Substitutions in a minibinder directed at enamine/imine deaminase

The binder covers a surface of enamine/imine deaminase formed by two helices and a neighbouring loop, where aromatic and small hydrophobic side chains lie among glutamates, a glutamine and an arginine. All structures and binding outcomes described here are computed, and none has been measured.

Target sequence: MSKVITSKTAPDAIGPYSHGNAFGDLIFTSGQLPVCKEKGGIVDGGVAEQSYQSLVNLRSVIEAGGGDMDTVVKTTCYLANISDFAAFNEVYAQFFKTECPARSCFAVKDLPMGALVEIEAIAYRK

Starting binder sequence: GVEELKAHLSAGARRAEGIPSLEQMSVTANAGKLSAAEIERVRAEVEAAHGKLEIKLRLRKDPKTGDYFAIFKITRRQ

Computed backbone of the complex, before any changes:
């Protein structure tokens, strides 16, 4: 049965979506923008700062669903500019060090709120 | 620790020196339980050893663990 996943620390879902959903043992997250709940908006700084915040948000949703970053099997990473890939990847590598998930990463025309990065994942429950 | 962070940043600085047209490069690390002061000392020591570079530090605190995440922004001096 599908089950809504809600993180207490990720930015509130403002719109017709959930932080994530479960199906069987799988966790599907929404795309995580680099919004800091305490600040109420996109964090200051460039792609490195924004990538960090999106990954922190992503981790919180996965953990709320009963997984952790080691249980992630797929990520999809959206960049505002492909030229930011190296800087994004430096931050990403600090969250996925061994047995890394499959990954798609590509540039898109626009991201919500003018974000530089958005990240979603599929993980499994422990 | 401090030695591991210094080695990591130093390797990044050496890569930056090898890029003739460098505009900016980021080096990042989970700095664990190091204090902000310890991380700043590492930034300063590595910058001092690489006279052609400027290295700026931005810190983020992991809300789960309390660990610092260090973002070092490396540019060439003009």
């Amino acid at each position: 049965m599908s089950k809504v996943i809600t993180s207490k620390t990720a930015p509130d879902a403002i719109g017709p979506y959930s932080h994530g959903n479960a199906f069987g043992d799988l966790i599907f997250t929404s795309g995580q923008l680099p919004v800091c709940k305490e600040k109420g908006g996109i964090v200051d700084g460039g792609v490195a700062e924004q990538s960090y915040q999106s990954l922190v948000n992503l981790r919180s949703v996965i953990e709320a669903g009963g997984g952790d970053m080691d249980t992630v099997v797929k990520t999809t990473c959206y960049l505002a500019n492909i030229s930011d890939f190296a800087a994004f990847n430096e931050v990403y590598a600090q969250f996925f060090k061994t047995e890394c998930p499959a990954r798609s990463c590509f540039a898109v025309k626009d991201l919500p709120m003018g974000a530089l990065v958005e990240i979603e994942a599929i993980a499994y429950r422990k | 620790g401090v030695e591991e962070l210094k080695a990591h940043l130093s390797a990044g600085a050496r890569r930056a020196e090898g890029i003739p047209s460098l505009e900016q490069m980021s080096v990042t690390a989970n700095a664990g339980k190091l204090s902000a002061a310890e991380i700043e000392r590492v930034r300063a020591e590595v910058e001092a050893a690489h006279g052609k570079l400027e290295i700026k530090l931005r810190l983020r605190k992991d809300p789960k663990t309390g660990d610092y995440f260090a973002i070092f922004k490396i540019t060439r001096r003009q």

The 78-residue binder meets this surface mainly through three strands and a loop. Each mutant is built on and compared with the reference, the best design so far, which is initially the starting sequence. Substitutions are carried forward only where stated.

(1) Leucine in place of binder Asp62 is expected to hurt greatly. In the second strand, the aspartate forms a salt bridge with target Arg59 and a backbone hydrogen bond with target Tyr52. The mutant cannot be placed reliably on the target, plausibly because leucine offers the arginine no opposite charge.

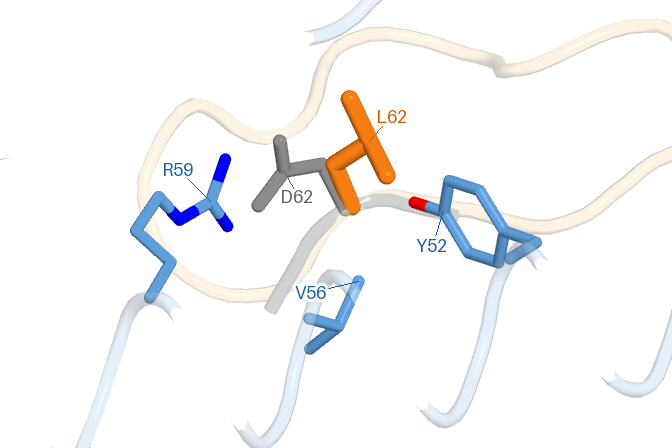
Leucine (orange) in place of Asp62 (gray), overlaid on the reference pose, with target Tyr52, Val56 and Arg59 (blue). In every panel, a dashed line is a polar contact in that particular model; the text counts only contacts that most of the models share.

(2) With serine in place of Thr28, the binder is predicted to bind more tightly and becomes the reference. In the first strand, threonine hydrogen-bonds to target Glu90 and Gln94. Serine bonds through its backbone to Glu90 and rests against that residue and target Val91, so losing a methyl group may allow a closer fit. Elsewhere, binder Arg58 loses its salt bridge to target Glu49.

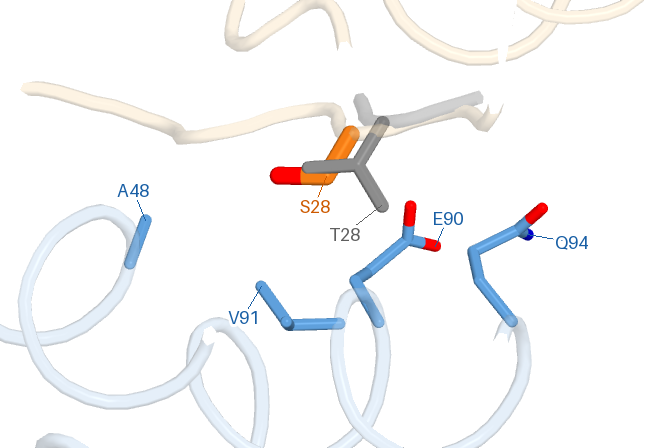
Serine in place of Thr28, with target Ala48, Glu90, Val91 and Gln94.

(3) Tyrosine in place of binder Phe69 comes out far behind in the prediction. This third-strand phenylalanine lies against target Tyr52, Val91 and Gln94, and the mutant has no dependable binding arrangement. The largely nonpolar patch may accommodate an added hydroxyl poorly.

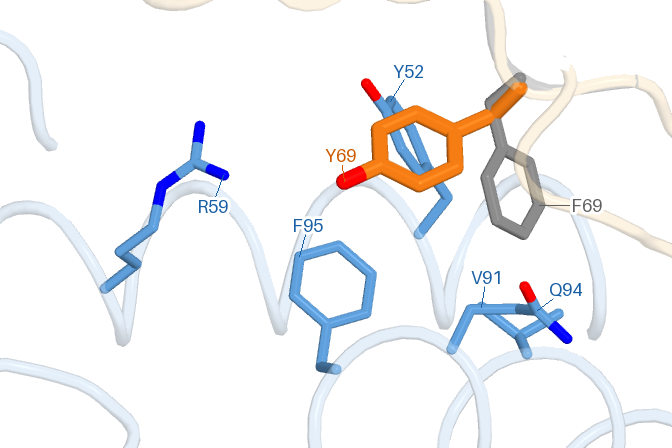
Tyrosine in place of Phe69, overlaid on the reference pose, with target Tyr52, Val91, Gln94 and Phe95.

(4) Asparagine in place of binder His8 leaves predicted binding about the same. The histidine, in the first helix, hydrogen-bonds to target Glu90, whereas asparagine hardly reaches it. That bond appears to contribute little.

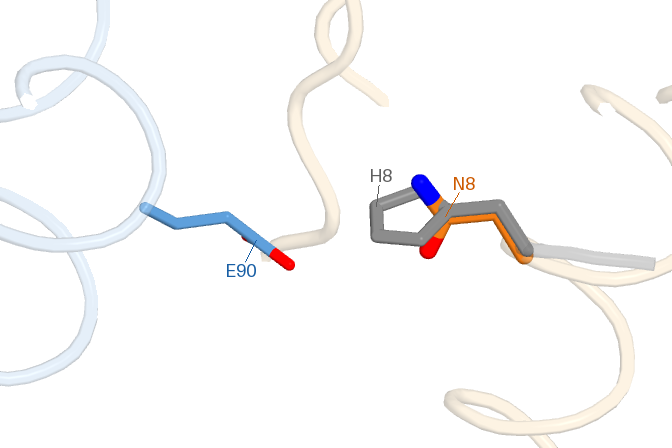
Asparagine in place of His8, with target Glu90.

(5) Valine in place of binder Ser26 is expected to help, and it is carried forward. Serine at this first-strand position touches target Ala87, while valine also reaches target Ala48 and Glu90. A branched nonpolar side chain probably suits both the strand and the alanines. Binder Ser28 shifts too, trading its packing against Glu90 for hydrogen bonds to that residue's backbone and to target Gln94, while binder Asn30 loses its bond to Gln94.

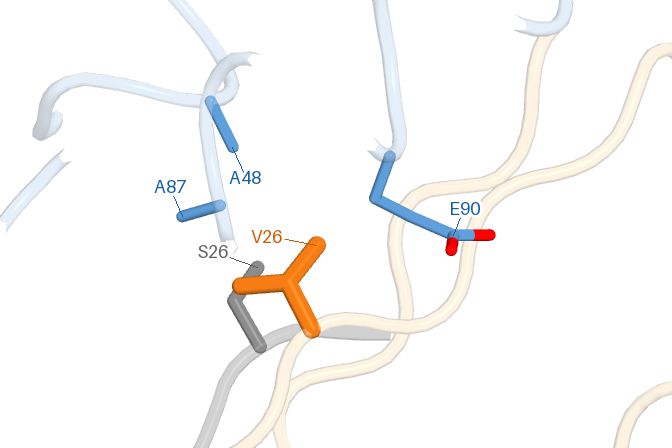
Valine in place of Ser26, with target Ala48, Ala87 and Glu90.

(6) A mutant with threonine in place of Val26 and leucine in place of Phe69 is predicted to bind much more weakly. On the target, threonine retains only Ala87, and leucine keeps Tyr52 and Val91 but loses Gln94. The hydrogen bonds that binder Ser28 has just gained also disappear. Reduced nonpolar coverage is a likely cause, though the two substitutions cannot be judged separately.

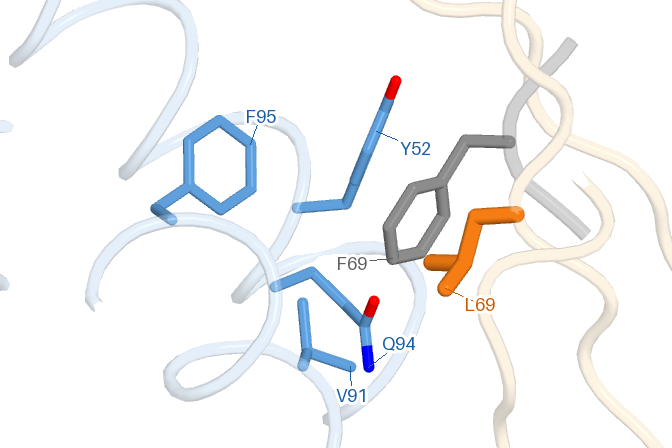
Leucine in place of Phe69, with target Tyr52, Val91, Gln94 and Phe95.

(7) Asparagine in place of both His8 and Ser28 puts the binder far behind in the prediction. In the reference, His8 only grazes target Glu90 and Gln94, whereas Ser28 hydrogen-bonds to both. No convincing complex emerges for the mutant. Because the His8 substitution is neutral in mutant 4, the added bulk at position 28 is the likelier cause.

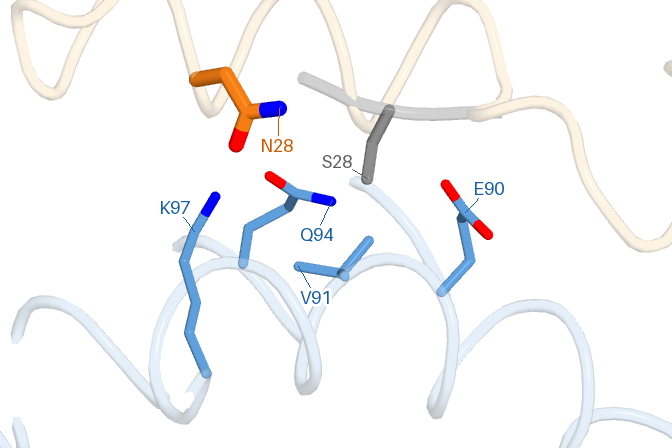
Asparagine in place of Ser28, overlaid on the reference pose, with target Glu90, Val91 and Gln94.

(8) Asparagine in place of binder Arg58 comes out ahead in the prediction and joins the reference. The second-strand arginine by now makes only marginal contact with target Glu49, while asparagine forms a hydrogen bond to it. A short amide may meet this carboxylate more readily than a long, flexible side chain does.

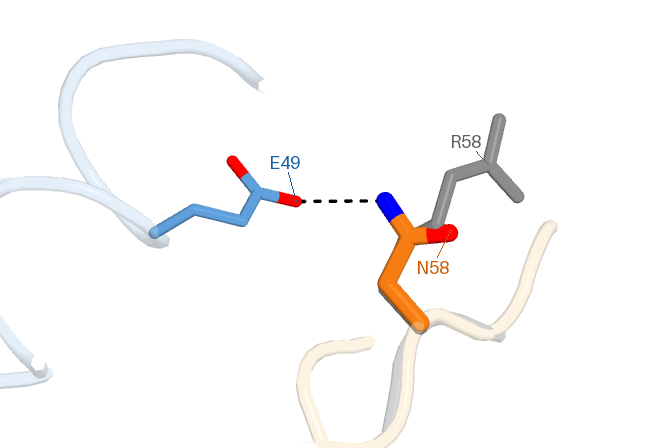
Asparagine in place of Arg58, with target Glu49.

(9) Together, threonine in place of binder Val27 and valine in place of binder Ile71 are expected to hurt severely. Val27 scarcely meets target Glu90, but Ile71, in the third strand, sits against target Ala48 and Glu49. The mutant's position on the target is uncertain. Shortening Ile71 may loosen the packing, although either substitution could be responsible.

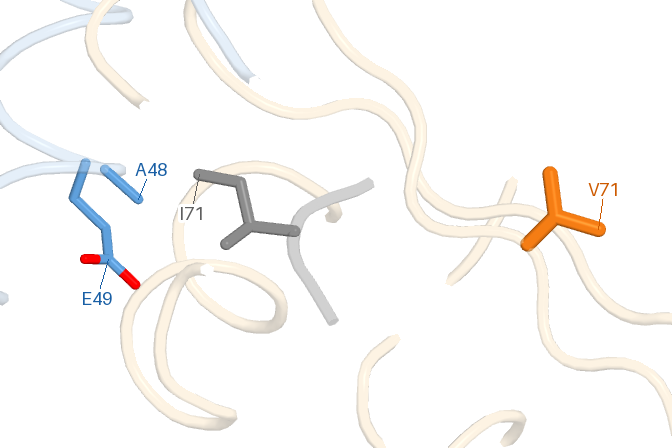
Valine in place of Ile71, overlaid on the reference pose, with target Ala48 and Glu49.

(10) With tyrosine in place of both Lys64 and Phe69, the binder is predicted to bind far more weakly. The loop lysine forms a salt bridge with target Glu63, despite lying near the like charge of target Arg59. Its replacement instead hydrogen-bonds to target Thr9 and touches target Ser60. Tyr69 keeps the phenylalanine's partners, but binder Ser28 loses hydrogen bonds to target Glu90 and Gln94. Mutant 3 suggests that Tyr69 could account for the decline, and the lost salt bridge may add to it.

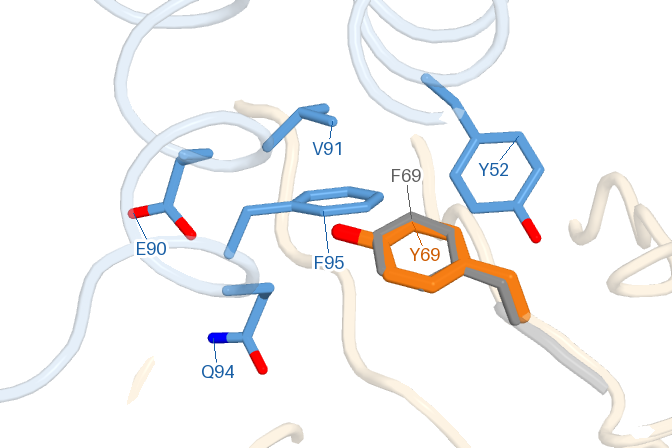
Tyrosine in place of Phe69, with target Tyr52, Glu90, Val91, Gln94 and Phe95.

(11) Tyrosine in place of binder Asn30 comes out level in the prediction. Either residue at this first-strand position merely brushes target Gln94. Binder Arg15, Val27 and Ala29 gain contacts while Val26 and Ser28 lose some, and these changes may cancel.

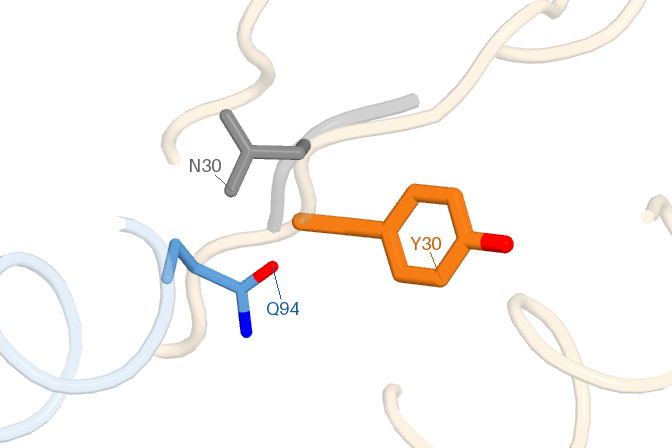
Tyrosine in place of Asn30, with the reference binder overlaid on the mutant pose beside target Gln94.

(12) Alanine in place of binder Ser28 is expected to hurt greatly. It removes the hydroxyl that bonds to the backbone of target Glu90, and the mutant finds no well-defined binding position. That bond may matter in this reference.

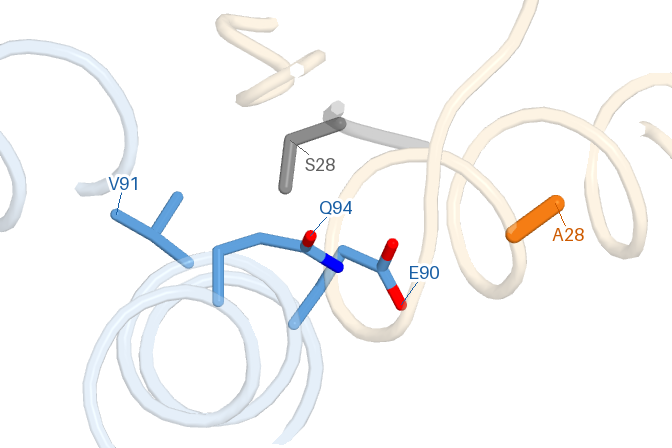
Alanine in place of Ser28, overlaid on the reference pose, with target Glu90, Val91 and Gln94.

(13) Leucine in place of binder Arg60 makes no appreciable difference to predicted binding. Both side chains extend from the second strand onto target Glu49 and Tyr52, but only arginine hydrogen-bonds to the backbone of target Asp44. Packing seems to be this position's main contribution.

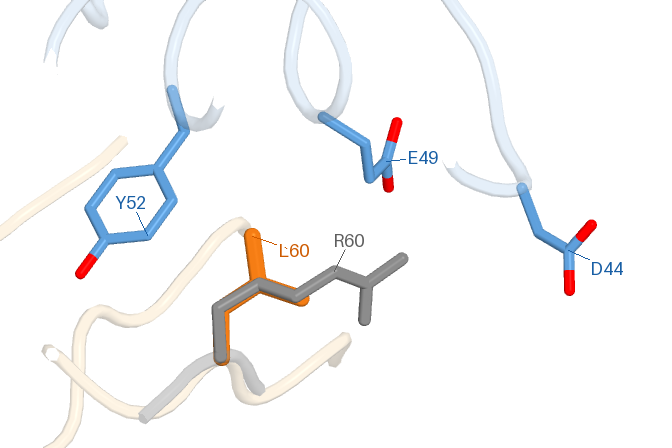
Leucine in place of Arg60, with target Asp44, Glu49 and Tyr52.

(14) A mutant combining alanine in place of Ser28 with leucine in place of Arg60 is predicted to bind more tightly, and it becomes the reference. Alanine keeps the backbone hydrogen bonds to target Glu90 and Gln94 and nestles against Glu90 and Val91, while leucine covers target Glu49 and Tyr52. Binder Arg15 gains a salt bridge to Glu90, and binder Asn30 recovers its backbone bond to Gln94. Neither substitution helps alone, so the pair may seat the binder slightly differently, but the contacts do not explain this dependence.

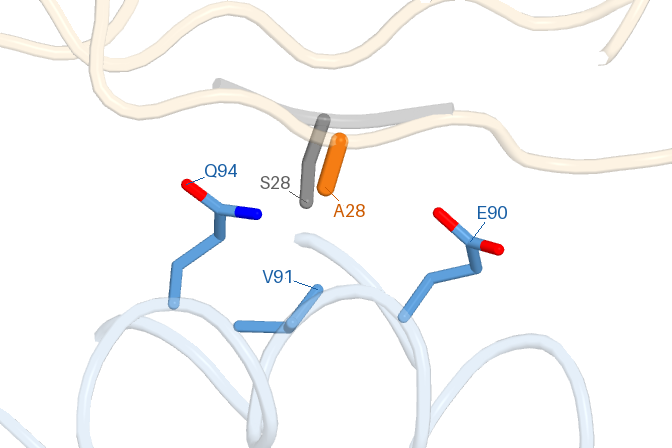
Alanine in place of Ser28, with target Glu90, Val91 and Gln94.

(15) Valine in place of binder Asn58 falls far behind in the prediction. Valine cannot reproduce the side-chain hydrogen bond to target Glu49, and the modelled complex is unreliable. The carboxylate probably needs a polar neighbour here.

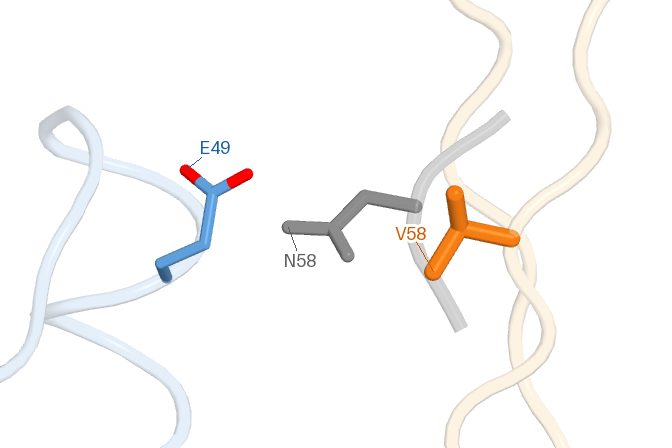
Valine in place of Asn58, with target Glu49.

(16) With alanine in place of binder Val27, much weaker binding is predicted. The mutant cannot be positioned with confidence, which the valine's glancing contact with target Glu90 does not explain. Valine may instead support the first strand, as it favors that conformation more than alanine does.

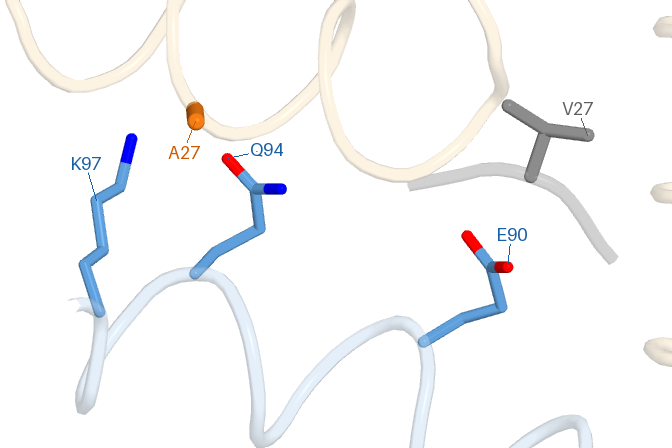
Alanine in place of Val27, overlaid on the reference pose, with target Glu90, Gln94 and Lys97.

The best design overall is mutant 14, which carries Val26, Ala28, Asn58 and Leu60. It comes out far ahead of the starting binder in the prediction, and its interface is modelled with confidence.

Final binder sequence: GVEELKAHLSAGARRAEGIPSLEQMVVAANAGKLSAAEIERVRAEVEAAHGKLEIKLNLLKDPKTGDYFAIFKITRRQ

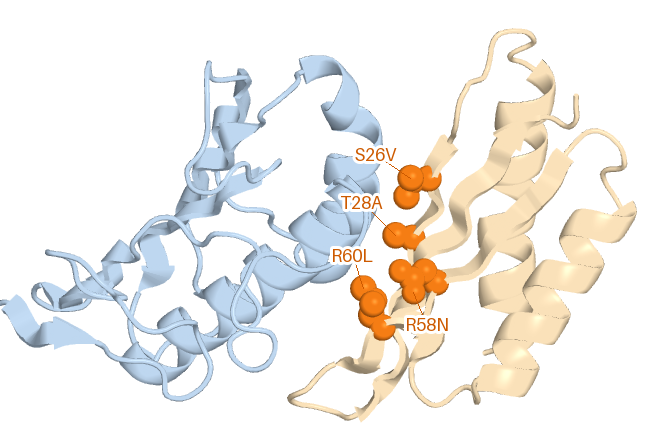
The final complex, with the target in pale blue, the binder in pale orange and side chains that differ from the start as orange spheres.

The predictions favor a binder that covers the two target helices with closely fitted nonpolar side chains. Binder Phe69 lies on target Tyr52, Val91, Gln94 and Phe95, and binder Val26 on target Ala48 and Ala87. Binder Leu60, Pro63 and Ile71 extend this cover along the helix bearing target Glu49, Tyr52 and Val56. Binder position 28 does best with a small residue whose backbone can bond to target Glu90 and Gln94, either serine or, when accompanied by Leu60, alanine.

Around this patch, the predictions favor polar partners for the target's charges: binder Asn58 and Lys73 for target Glu49, Asp62 for target Arg59, Lys64 for target Glu63, and Arg15 for target Glu90. Binder positions 8 and 30 tolerate the single substitutions tried. The predictions argue against nonpolar replacements at binder positions 58 and 62, tyrosine at 69 and alanine at 27. Less certainly, because the evidence comes from paired substitutions, they also disfavor added bulk at 28 and reduced nonpolar contact at 26, 69 and 71.